Scientist: The target is pyridoxamine 5'-phosphate oxidase from Streptomyces: MVQNDAFRALDRQECLRLLAKVPVGRVVYTRHALPAVLPVNFTLDPDASVVLRTSAASDLVRAIDGVVVAFEADEWHAATQSGWSVVVTGQAAVVTDPAEHDRLSESGPTSWMPIRDGVFVRIEPGMVTGREVIGARYSA

The starting nanobody, numbered sequentially along its chain, is: EVQLVESGGGVVQPGGSLRLSCVASRITSILLLIAWYRQTPGNQRDWLATISFGGTISYADSVKGRFTVSRDNAKNTVYLQMNSLRPEDTALYYCRDMVTEYWGQGTLVTVSS

Predicted structure:
């Protein structure tokens, strides 16, 4: 019997594997008591934490340092109406260890904007949820 | 321009304690990521500890367990509590804004009998 589900919940390992495939996601946080969403470059560290690079002058860092946030990444193919999305919920913290900062400067996320005074923020993978949308079937 | 001012240095006997302060010169300055360093004559500055605005902390192994970094955001101040001081801790102590890379002027700590 062929399964025709258009939607599948992903387990943690599937979510982490998919996150590694894309360079940009969105941080969802609270700013001045309102929801805010900011696209950011990111990578996934070996311990499954999400690492962002952003300008130190931005409100993002002050708003999220030490706070639980959500991070979302996805990939969609409009022609097949298929794709995936992953949400990581966890505490965000600025990278404070200079050796970690240096390592991330060499191998971590690259800002697509040339910003000299960047900092790294790590989001702990406390809760990782995801879904896959299997391509739409034709017709009927 | 952000200026950092260290204070609290002085002369103390071995085994004693001191608390250093790092204050931004402007009330509108955000101490997002502040580190403490120390330097002896003829040597590079050694990193000791870093604290973020949200309270995330890292320590160098050489001072872990003896030094504690903390902050009071209402006073825009970062502290370094130094306990069980040894003659080897004699140095000029600096705070550094790790975002802007600016240094304070330094405060001298002398540990001697």
């Amino acid at each position: 019997m062929v399964q025709n589900d258009a939607f599948r919940a992903l387990d943690r390992q599937e979510c982490l594997r998919l996150l590694a495939k894309v360079p940009v996601g969105r941080v969802v946080y609270t700013r001045h008591a309102l929801p805010a969403v900011l696209p950011v470059n990111f990578t996934l560290d070996p311990d499954a934490s999400v690492v962002l690079r952003t300008s130190a002058a931005s409100d993002l860092v002050r708003a999220i340092d030490g706070v639980v946030v959500a991070f979302e990444a996805d990939e969609w193919h409009a022609a097949t109406q298929s794709g995936w999305s992953v949400v990581v919920t966890g505490q965000a913290a600025v990278v404070t260890d200079p050796a970690e900062h240096d390592r991330l400067s060499e191998s971590g996320p690259t800002s697509w904007m040339p910003i000299r005074d960047g900092v790294f923020v790590r989001i702990e993978p406390g809760m990782v949820t995801g879904r896959e949308v299997i391509g739409a079937r034709y017709s009927a | 321009e952000v200026q950092l001012v260290e204070s609290g240095g002085g002369v103390v006997q071995p085994g004693g304690s001191l608390r250093l302060s790092c204050v931004a010169s402007r009330i509108t300055s955000i101490l997002l990521l502040i580190a403490w360093y120390r330097q002896t004559p003829g040597n590079q500055r050694d990193w000791l500890a870093t604290i973020s605005f949200g309270g995330t902390i890292s320590y160098a192994d050489s001072v872990k367990g003896r030094f504690t970094v903390s902050r009071d955001n209402a006073k825009n101040t970062v502290y370094l509590q130094m306990n069980s001081l040894r003659p080897e801790d004699t140095a000029l102590y600096y705070c550094r804004d790790m975002v802007t890379e600016y240094w304070g002027q330094g405060t001298l700590v002398t540990v001697s009998s």

Colleague: All structures and outcomes here are predicted rather than measured, and real binding may differ.

Scientist: What does S58N do in the binder's CDR2? Ser58 rests against the target's Thr96 and hydrogen bonds to it.

Colleague: The predicted effect is strongly negative, and the model cannot place the binder reliably. The longer amide probably fits poorly where a short hydroxyl reaches Thr96. The starting design remains the parent, the best so far.

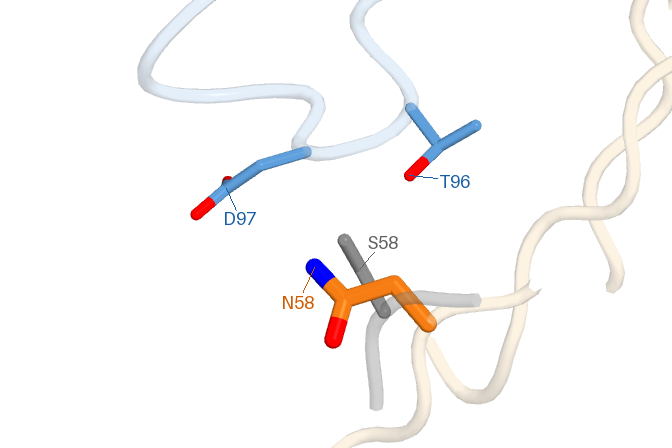
S58N beside target Thr96 and Asp97, with the old side chain gray, the new one orange and target residues blue. The close-ups each come from a single predicted structure, whose polar contacts are dashed; the text follows the consensus of the predictions, so the two can differ.

Scientist: How about T56S with I57T? Binder Thr56 lies against target Thr96, which Ile57 only grazes.

Colleague: Predicted binding is essentially unchanged, so the parent stays. Ser56 skims target Asp65, Ala93, Val94 and Thr96, Thr57 remains marginal, and binder Leu32 gains contact with target Arg62. The packing of Thr56 seems dispensable, or its loss is offset.

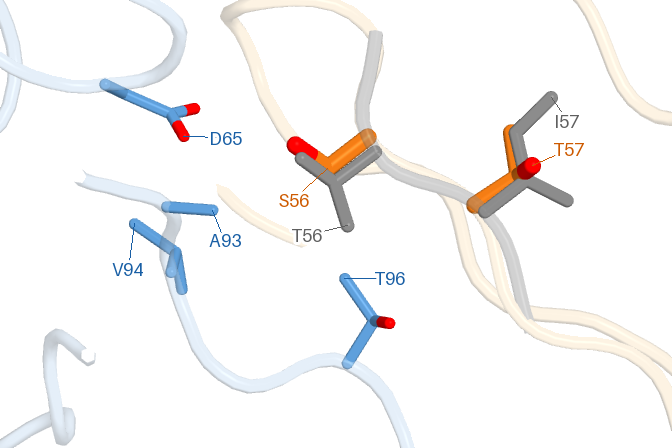
T56S and I57T near target Asp65, Ala93, Val94 and Thr96.

Scientist: And I51Y with T56A? Binder Ile51 has no lasting target contact, while Thr56 has that contact with Thr96.

Colleague: This candidate is much less likely to bind, by the model, and is dropped. It has no dependable binding position. A bulky tyrosine might distort CDR2, and alanine removes a polar group, but their effects cannot be separated.

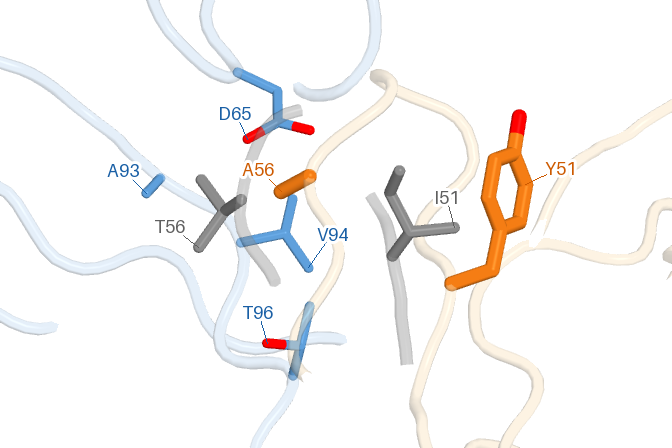
T56A and I51Y with target Asp65, Ala93, Val94 and Thr96.

Scientist: What about I30M and T56N? Ile30 in CDR1 just brushes target Arg62, and Thr56 again starts against target Thr96.

Colleague: The modelled interaction gets stronger, making this the new parent. Met30 settles against Arg62, while Asn56 contacts target Ala93 and Thr96 and hydrogen bonds to the backbone of Val94. Both side chains reach farther than before, so either could contribute.

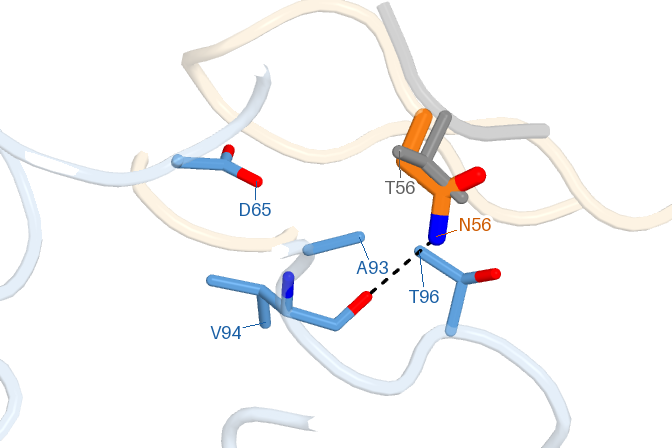
T56N among target Asp65, Ala93, Val94 and Thr96.

Scientist: The binder's Phe53 leans on target Arg62. What happens with F53K?

Colleague: It is predicted to impair binding, so Phe53 stays. Lysine loses the Arg62 contact and hardly reaches target Asp65. An aromatic ring can lie along an arginine, whereas another positive charge is probably unwelcome there.

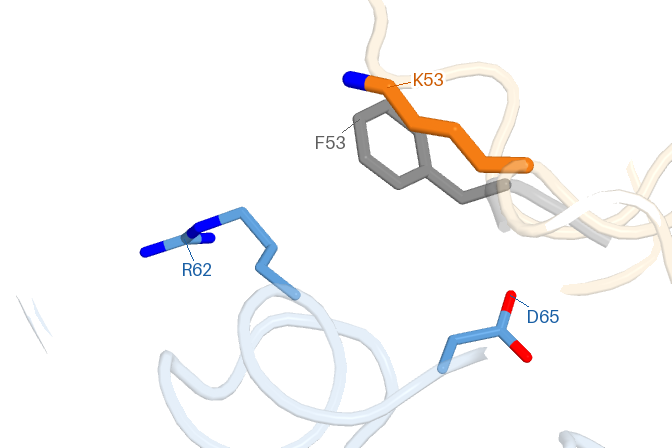
F53K beside target Arg62 and Asp65.

Scientist: What does I51T do? In this parent, binder Ile51 makes only glancing contact with target Thr96.

Colleague: The predicted effect is positive, and the change is carried forward. Thr51 touches Thr96 just as lightly, so the contacts do not explain the gain.

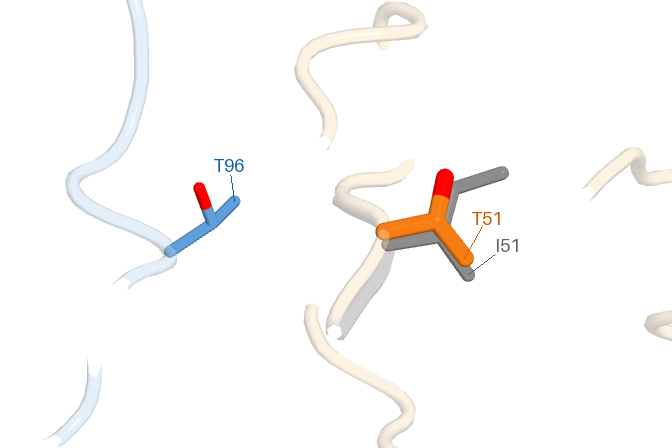
I51T with target Thr96.

Scientist: In CDR3, Val99 sits against target Ala56 and Asp117. How does V99A fare?

Colleague: The modelled interaction is about as strong as before, and the parent keeps valine. Ala99 holds on to Asp117 and forms a backbone hydrogen bond with target Gly118. Binder Leu33 and Phe53 pick up target Val119 and Arg62, and binder Arg96 forms a salt bridge with target Asp102. Contacts with target Val61, Ala93 and Asp97 are lost, so the shifts may cancel.

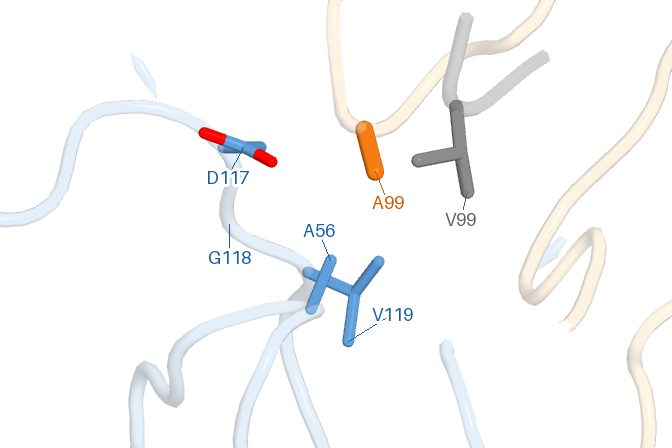
V99A near target Ala56, Asp117, Gly118 and Val119.

Scientist: Suppose M30V, L32T, N56Y and V99F come together. Met30 touches target Arg62, Leu32 covers target Ala56 and Val61, Asn56 hydrogen bonds to target Val94 and Thr96, and Val99 meets target Ala56 and Asp117.

Colleague: The modelled interaction gets far weaker, and none is kept. No convincing arrangement emerges. Trimming two CDR1 side chains while adding two rings elsewhere may spoil the fit, though no single change can be blamed.

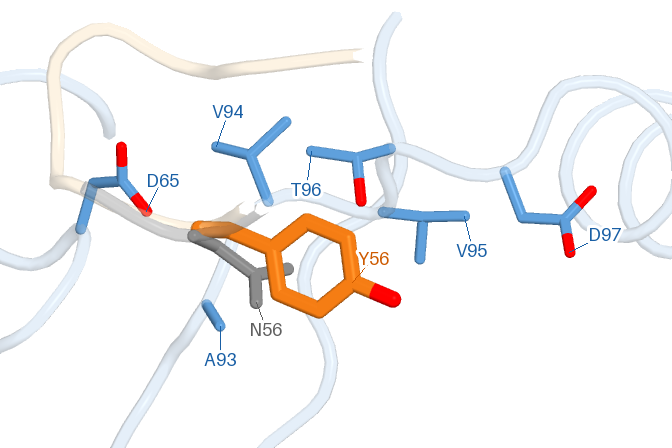
N56Y overlaid on the parent's pose, near target Asp65, Ala93, Val94 and Thr96.

Scientist: What if L32Y accompanies V99A? Both old residues touch target Ala56, with Leu32 also on target Val61 and Val99 on target Asp117.

Colleague: The pair is predicted to improve binding, and this candidate becomes the parent. Tyr32 keeps leucine's contacts and adds a hydrogen bond to target Asp65, while Ala99 stays on Asp117. Binder Asn56 also bonds to Asp65, giving up target Ala93 and the Val94 backbone. Since V99A alone is neutral, tyrosine's ring and hydroxyl probably supply the gain, perhaps helped by the alanine.

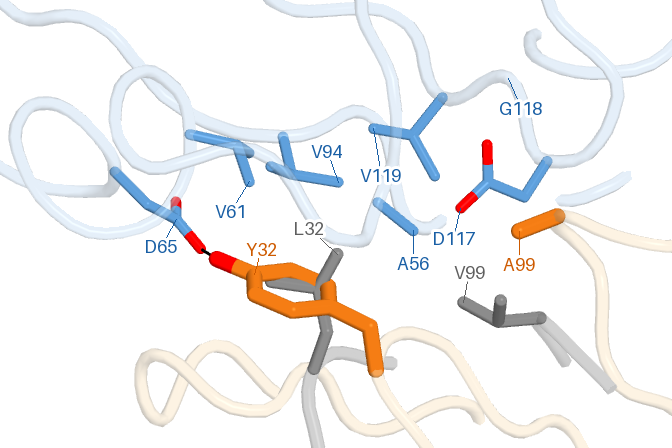
L32Y and V99A with target Ala56, Val61, Asp65 and Asp117.

Scientist: Consider L33T, S52L, A99V and E101N. Leu33 nestles against target Val94, Thr96 and Val119, and Ser52 hydrogen bonds to target Asp65. Ala99 touches target Asp117, and Glu101 lies near the similarly charged target Asp102.

Colleague: Together they are predicted to impair binding severely, so the parent stands. The binder's placement becomes uncertain. Losing a hydrophobic contact and a hydrogen bond may outweigh any relief of charge repulsion, but the individual effects are unresolved.

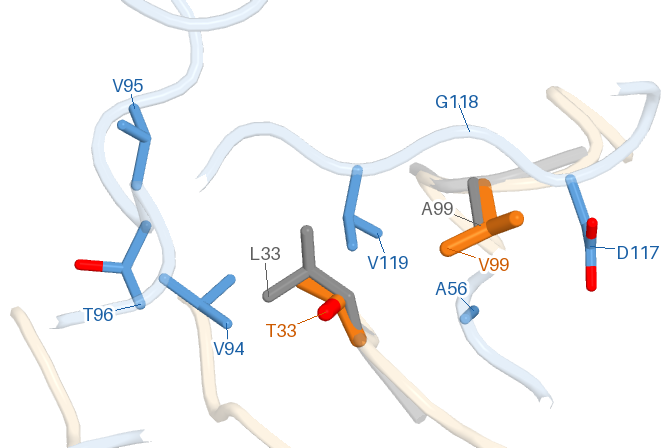
L33T and A99V overlaid on the parent's pose, with target Val94, Thr96, Asp117 and Val119.

Scientist: And M98L? Binder Met98 in CDR3 rests on target Pro98 and His101, with its backbone hydrogen bonded to that histidine.

Colleague: The predicted effect is neutral, and the parent is retained. Leucine makes the same contacts, suggesting either hydrophobic side chain serves. Elsewhere, binder Leu33, Ser52 and Thr100 lose their respective links to target Thr96, Asp65 and Asp117, at no evident cost.

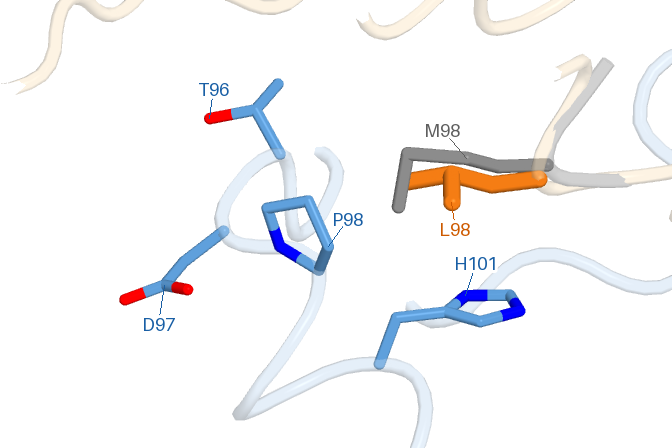
M98L beside target Thr96, Asp97, Pro98 and His101.

Scientist: Binder Tyr32 covers target Ala56 and Val61 and hydrogen bonds to Asp65. What comes of Y32G?

Colleague: The modelled interaction gets weaker, so tyrosine is kept. Gly32 makes no lasting contact with the target. Removing the side chain takes away both the packing and the hydrogen bond, which probably accounts for the loss.

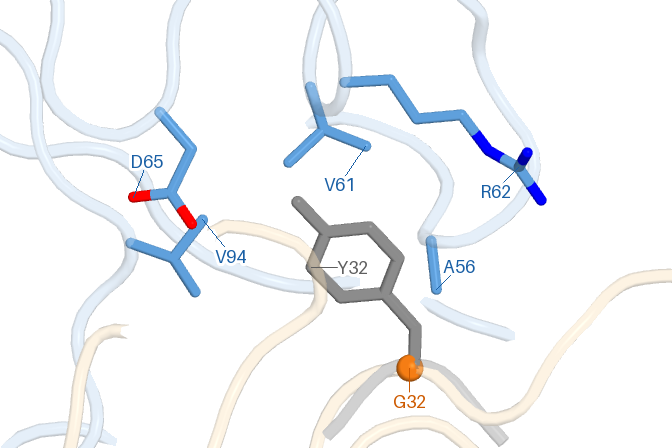
Y32G near target Ala56, Val61, Arg62 and Asp65.

Scientist: What about S52T together with M98L? Ser52 in CDR2 bonds to target Asp65, and Met98 lies on target Pro98 and His101.

Colleague: By the model, this candidate is about as likely to bind as the parent, which stays. Thr52 preserves the Asp65 bond and adds contact with target Val94, plausibly through its methyl group. Leu98 stands in for methionine. Binder Leu33 and Thr100 lose target Thr96 and Asp117, possibly offsetting the addition.

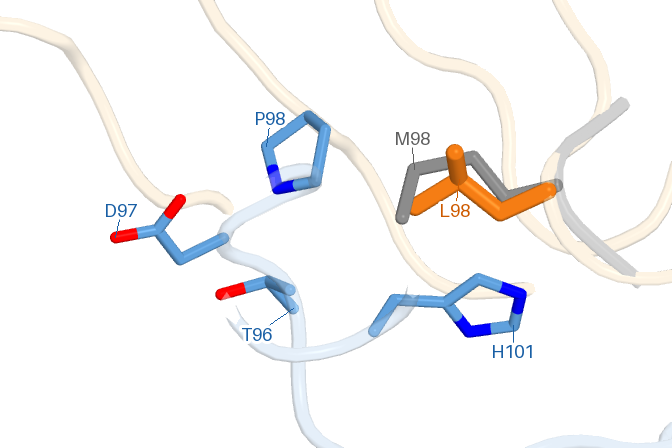
M98L with target Thr96, Asp97, Pro98 and His101.

Scientist: Suppose T28D and T51I join S52T and M98L. Neither Thr28 in CDR1 nor Thr51 in CDR2 touches the target consistently. Ser52 again bonds to target Asp65, and Met98 meets target Pro98 and His101.

Colleague: The predicted effect is positive, and all four changes enter the new parent, returning position 51 to isoleucine. Thr52 and Leu98 make the same contacts as in the previous candidate, while Asp28 and Ile51 make no regular ones. Because S52T with M98L is neutral, the gain seems to need T28D, T51I or both, but their contacts offer no explanation.

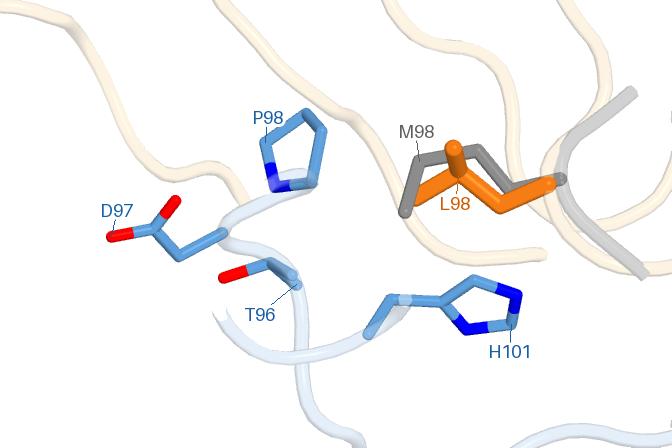
M98L near target Thr96, Asp97, Pro98 and His101.

Scientist: Leu33 in CDR1 now sits against target Val94 and Val119. How does L33F fare?

Colleague: Binding becomes far less likely, by the model, and leucine stays. The binder finds no reliable position on the target. Phenylalanine is also hydrophobic, but its rigid ring is probably too large for the space beside those valines.

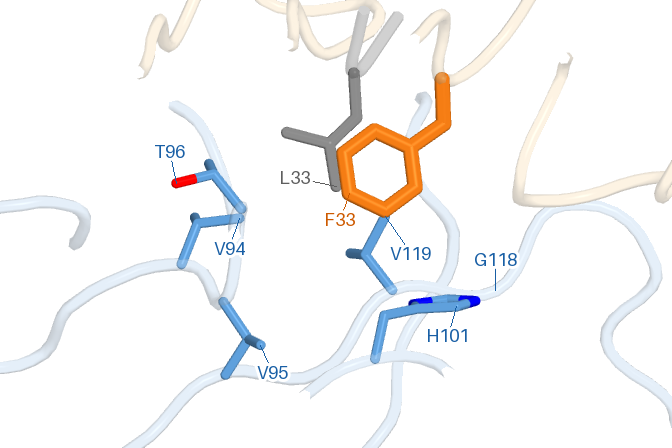
L33F among target Val94, Thr96, His101 and Val119.

Scientist: What does S58T do? Binder Ser58 hydrogen bonds to target Thr96.

Colleague: Predicted binding holds level, so the parent keeps serine. Thr58 makes the same hydrogen bond. Set beside the asparagine result, this suggests that the position suits a short side chain bearing a hydroxyl.

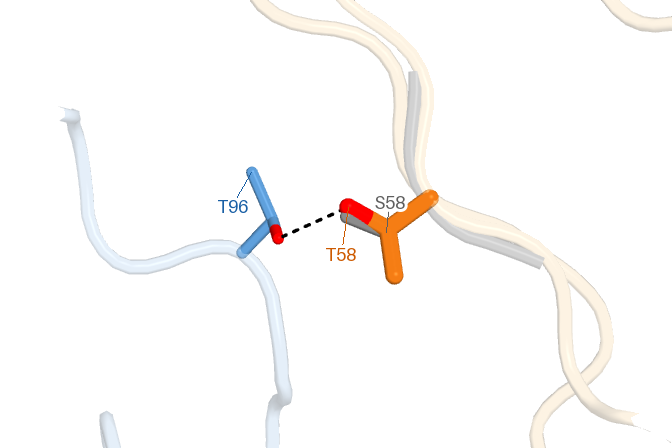
S58T beside target Thr96.

Scientist: And L33W with A35W, both in CDR1? Leu33 contacts target Val94 and Val119, while Ala35 scarcely reaches target Pro98.

Colleague: The predicted effect is strongly negative, and neither change is kept. The model gives no trustworthy placement. Two tryptophans probably overcrowd the interface, in keeping with L33F, although the part played by A35W is unknown.

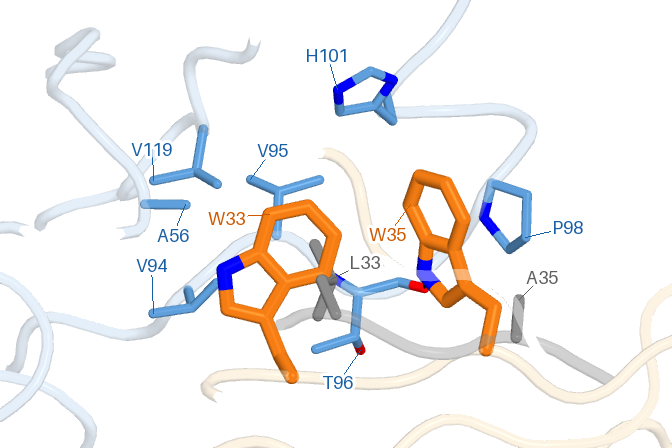
L33W and A35W with target Val94, Pro98, His101 and Val119.

Scientist: Which design is best overall?

Colleague: It is the current parent, which carries T28D, I30M, L32Y, S52T, T56N, M98L and V99A. Its modelled interaction is far stronger than that of the starting design, and its interface is predicted with confidence.

Its sequence is: EVQLVESGGGVVQPGGSLRLSCVASRIDSMLYLIAWYRQTPGNQRDWLATITFGGNISYADSVKGRFTVSRDNAKNTVYLQMNSLRPEDTALYYCRDLATEYWGQGTLVTVSS

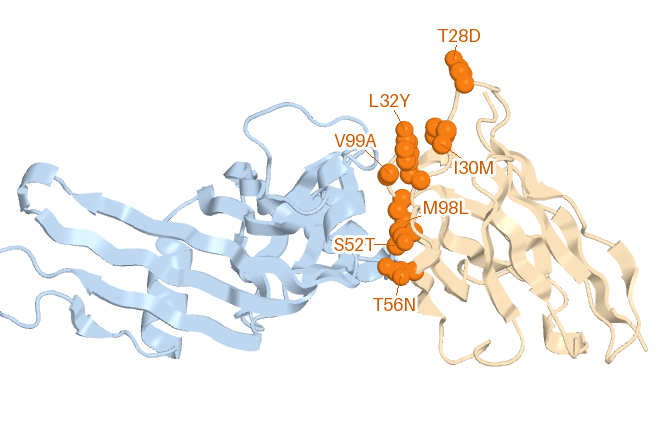
The whole final complex, with the target pale blue, the binder pale orange and the side chains that differ from the start as orange spheres.

Scientist: What does this target want from a binder?

Colleague: The predictions favor hydrophobic side chains of moderate size at two binder positions: leucine at 33 against target Val94 and Val119, and leucine or methionine at 98 against target Pro98 and His101. Aromatic rings suit positions 32 and 53. In the final complex, Phe53 lies on target Arg62 and Tyr32 on target Ala56 and Ala57, though the tyrosine's earlier hydrogen bond is not seen. The binder's framework residues Tyr37 and Trp47 also cover target Pro98.

In CDR2, the predictions favor small polar side chains. Thr52 and Asn56 hydrogen bond to target Asp65, while Thr50 and a serine or threonine at 58 bond to target Thr96. In CDR3, Ala99 and Thr100 meet target Asp117, the Ala99 backbone pairs with target Gly118, and Arg96 forms a salt bridge with target Asp102.

The predictions argue against a bulky ring at binder position 33, glycine at 32, lysine at 53 and asparagine at 58. Candidates with tyrosine at 51 or 56, leucine at 52, tryptophan at 35 or phenylalanine at 99 also fare badly, but each carries other changes, so those warnings are less certain.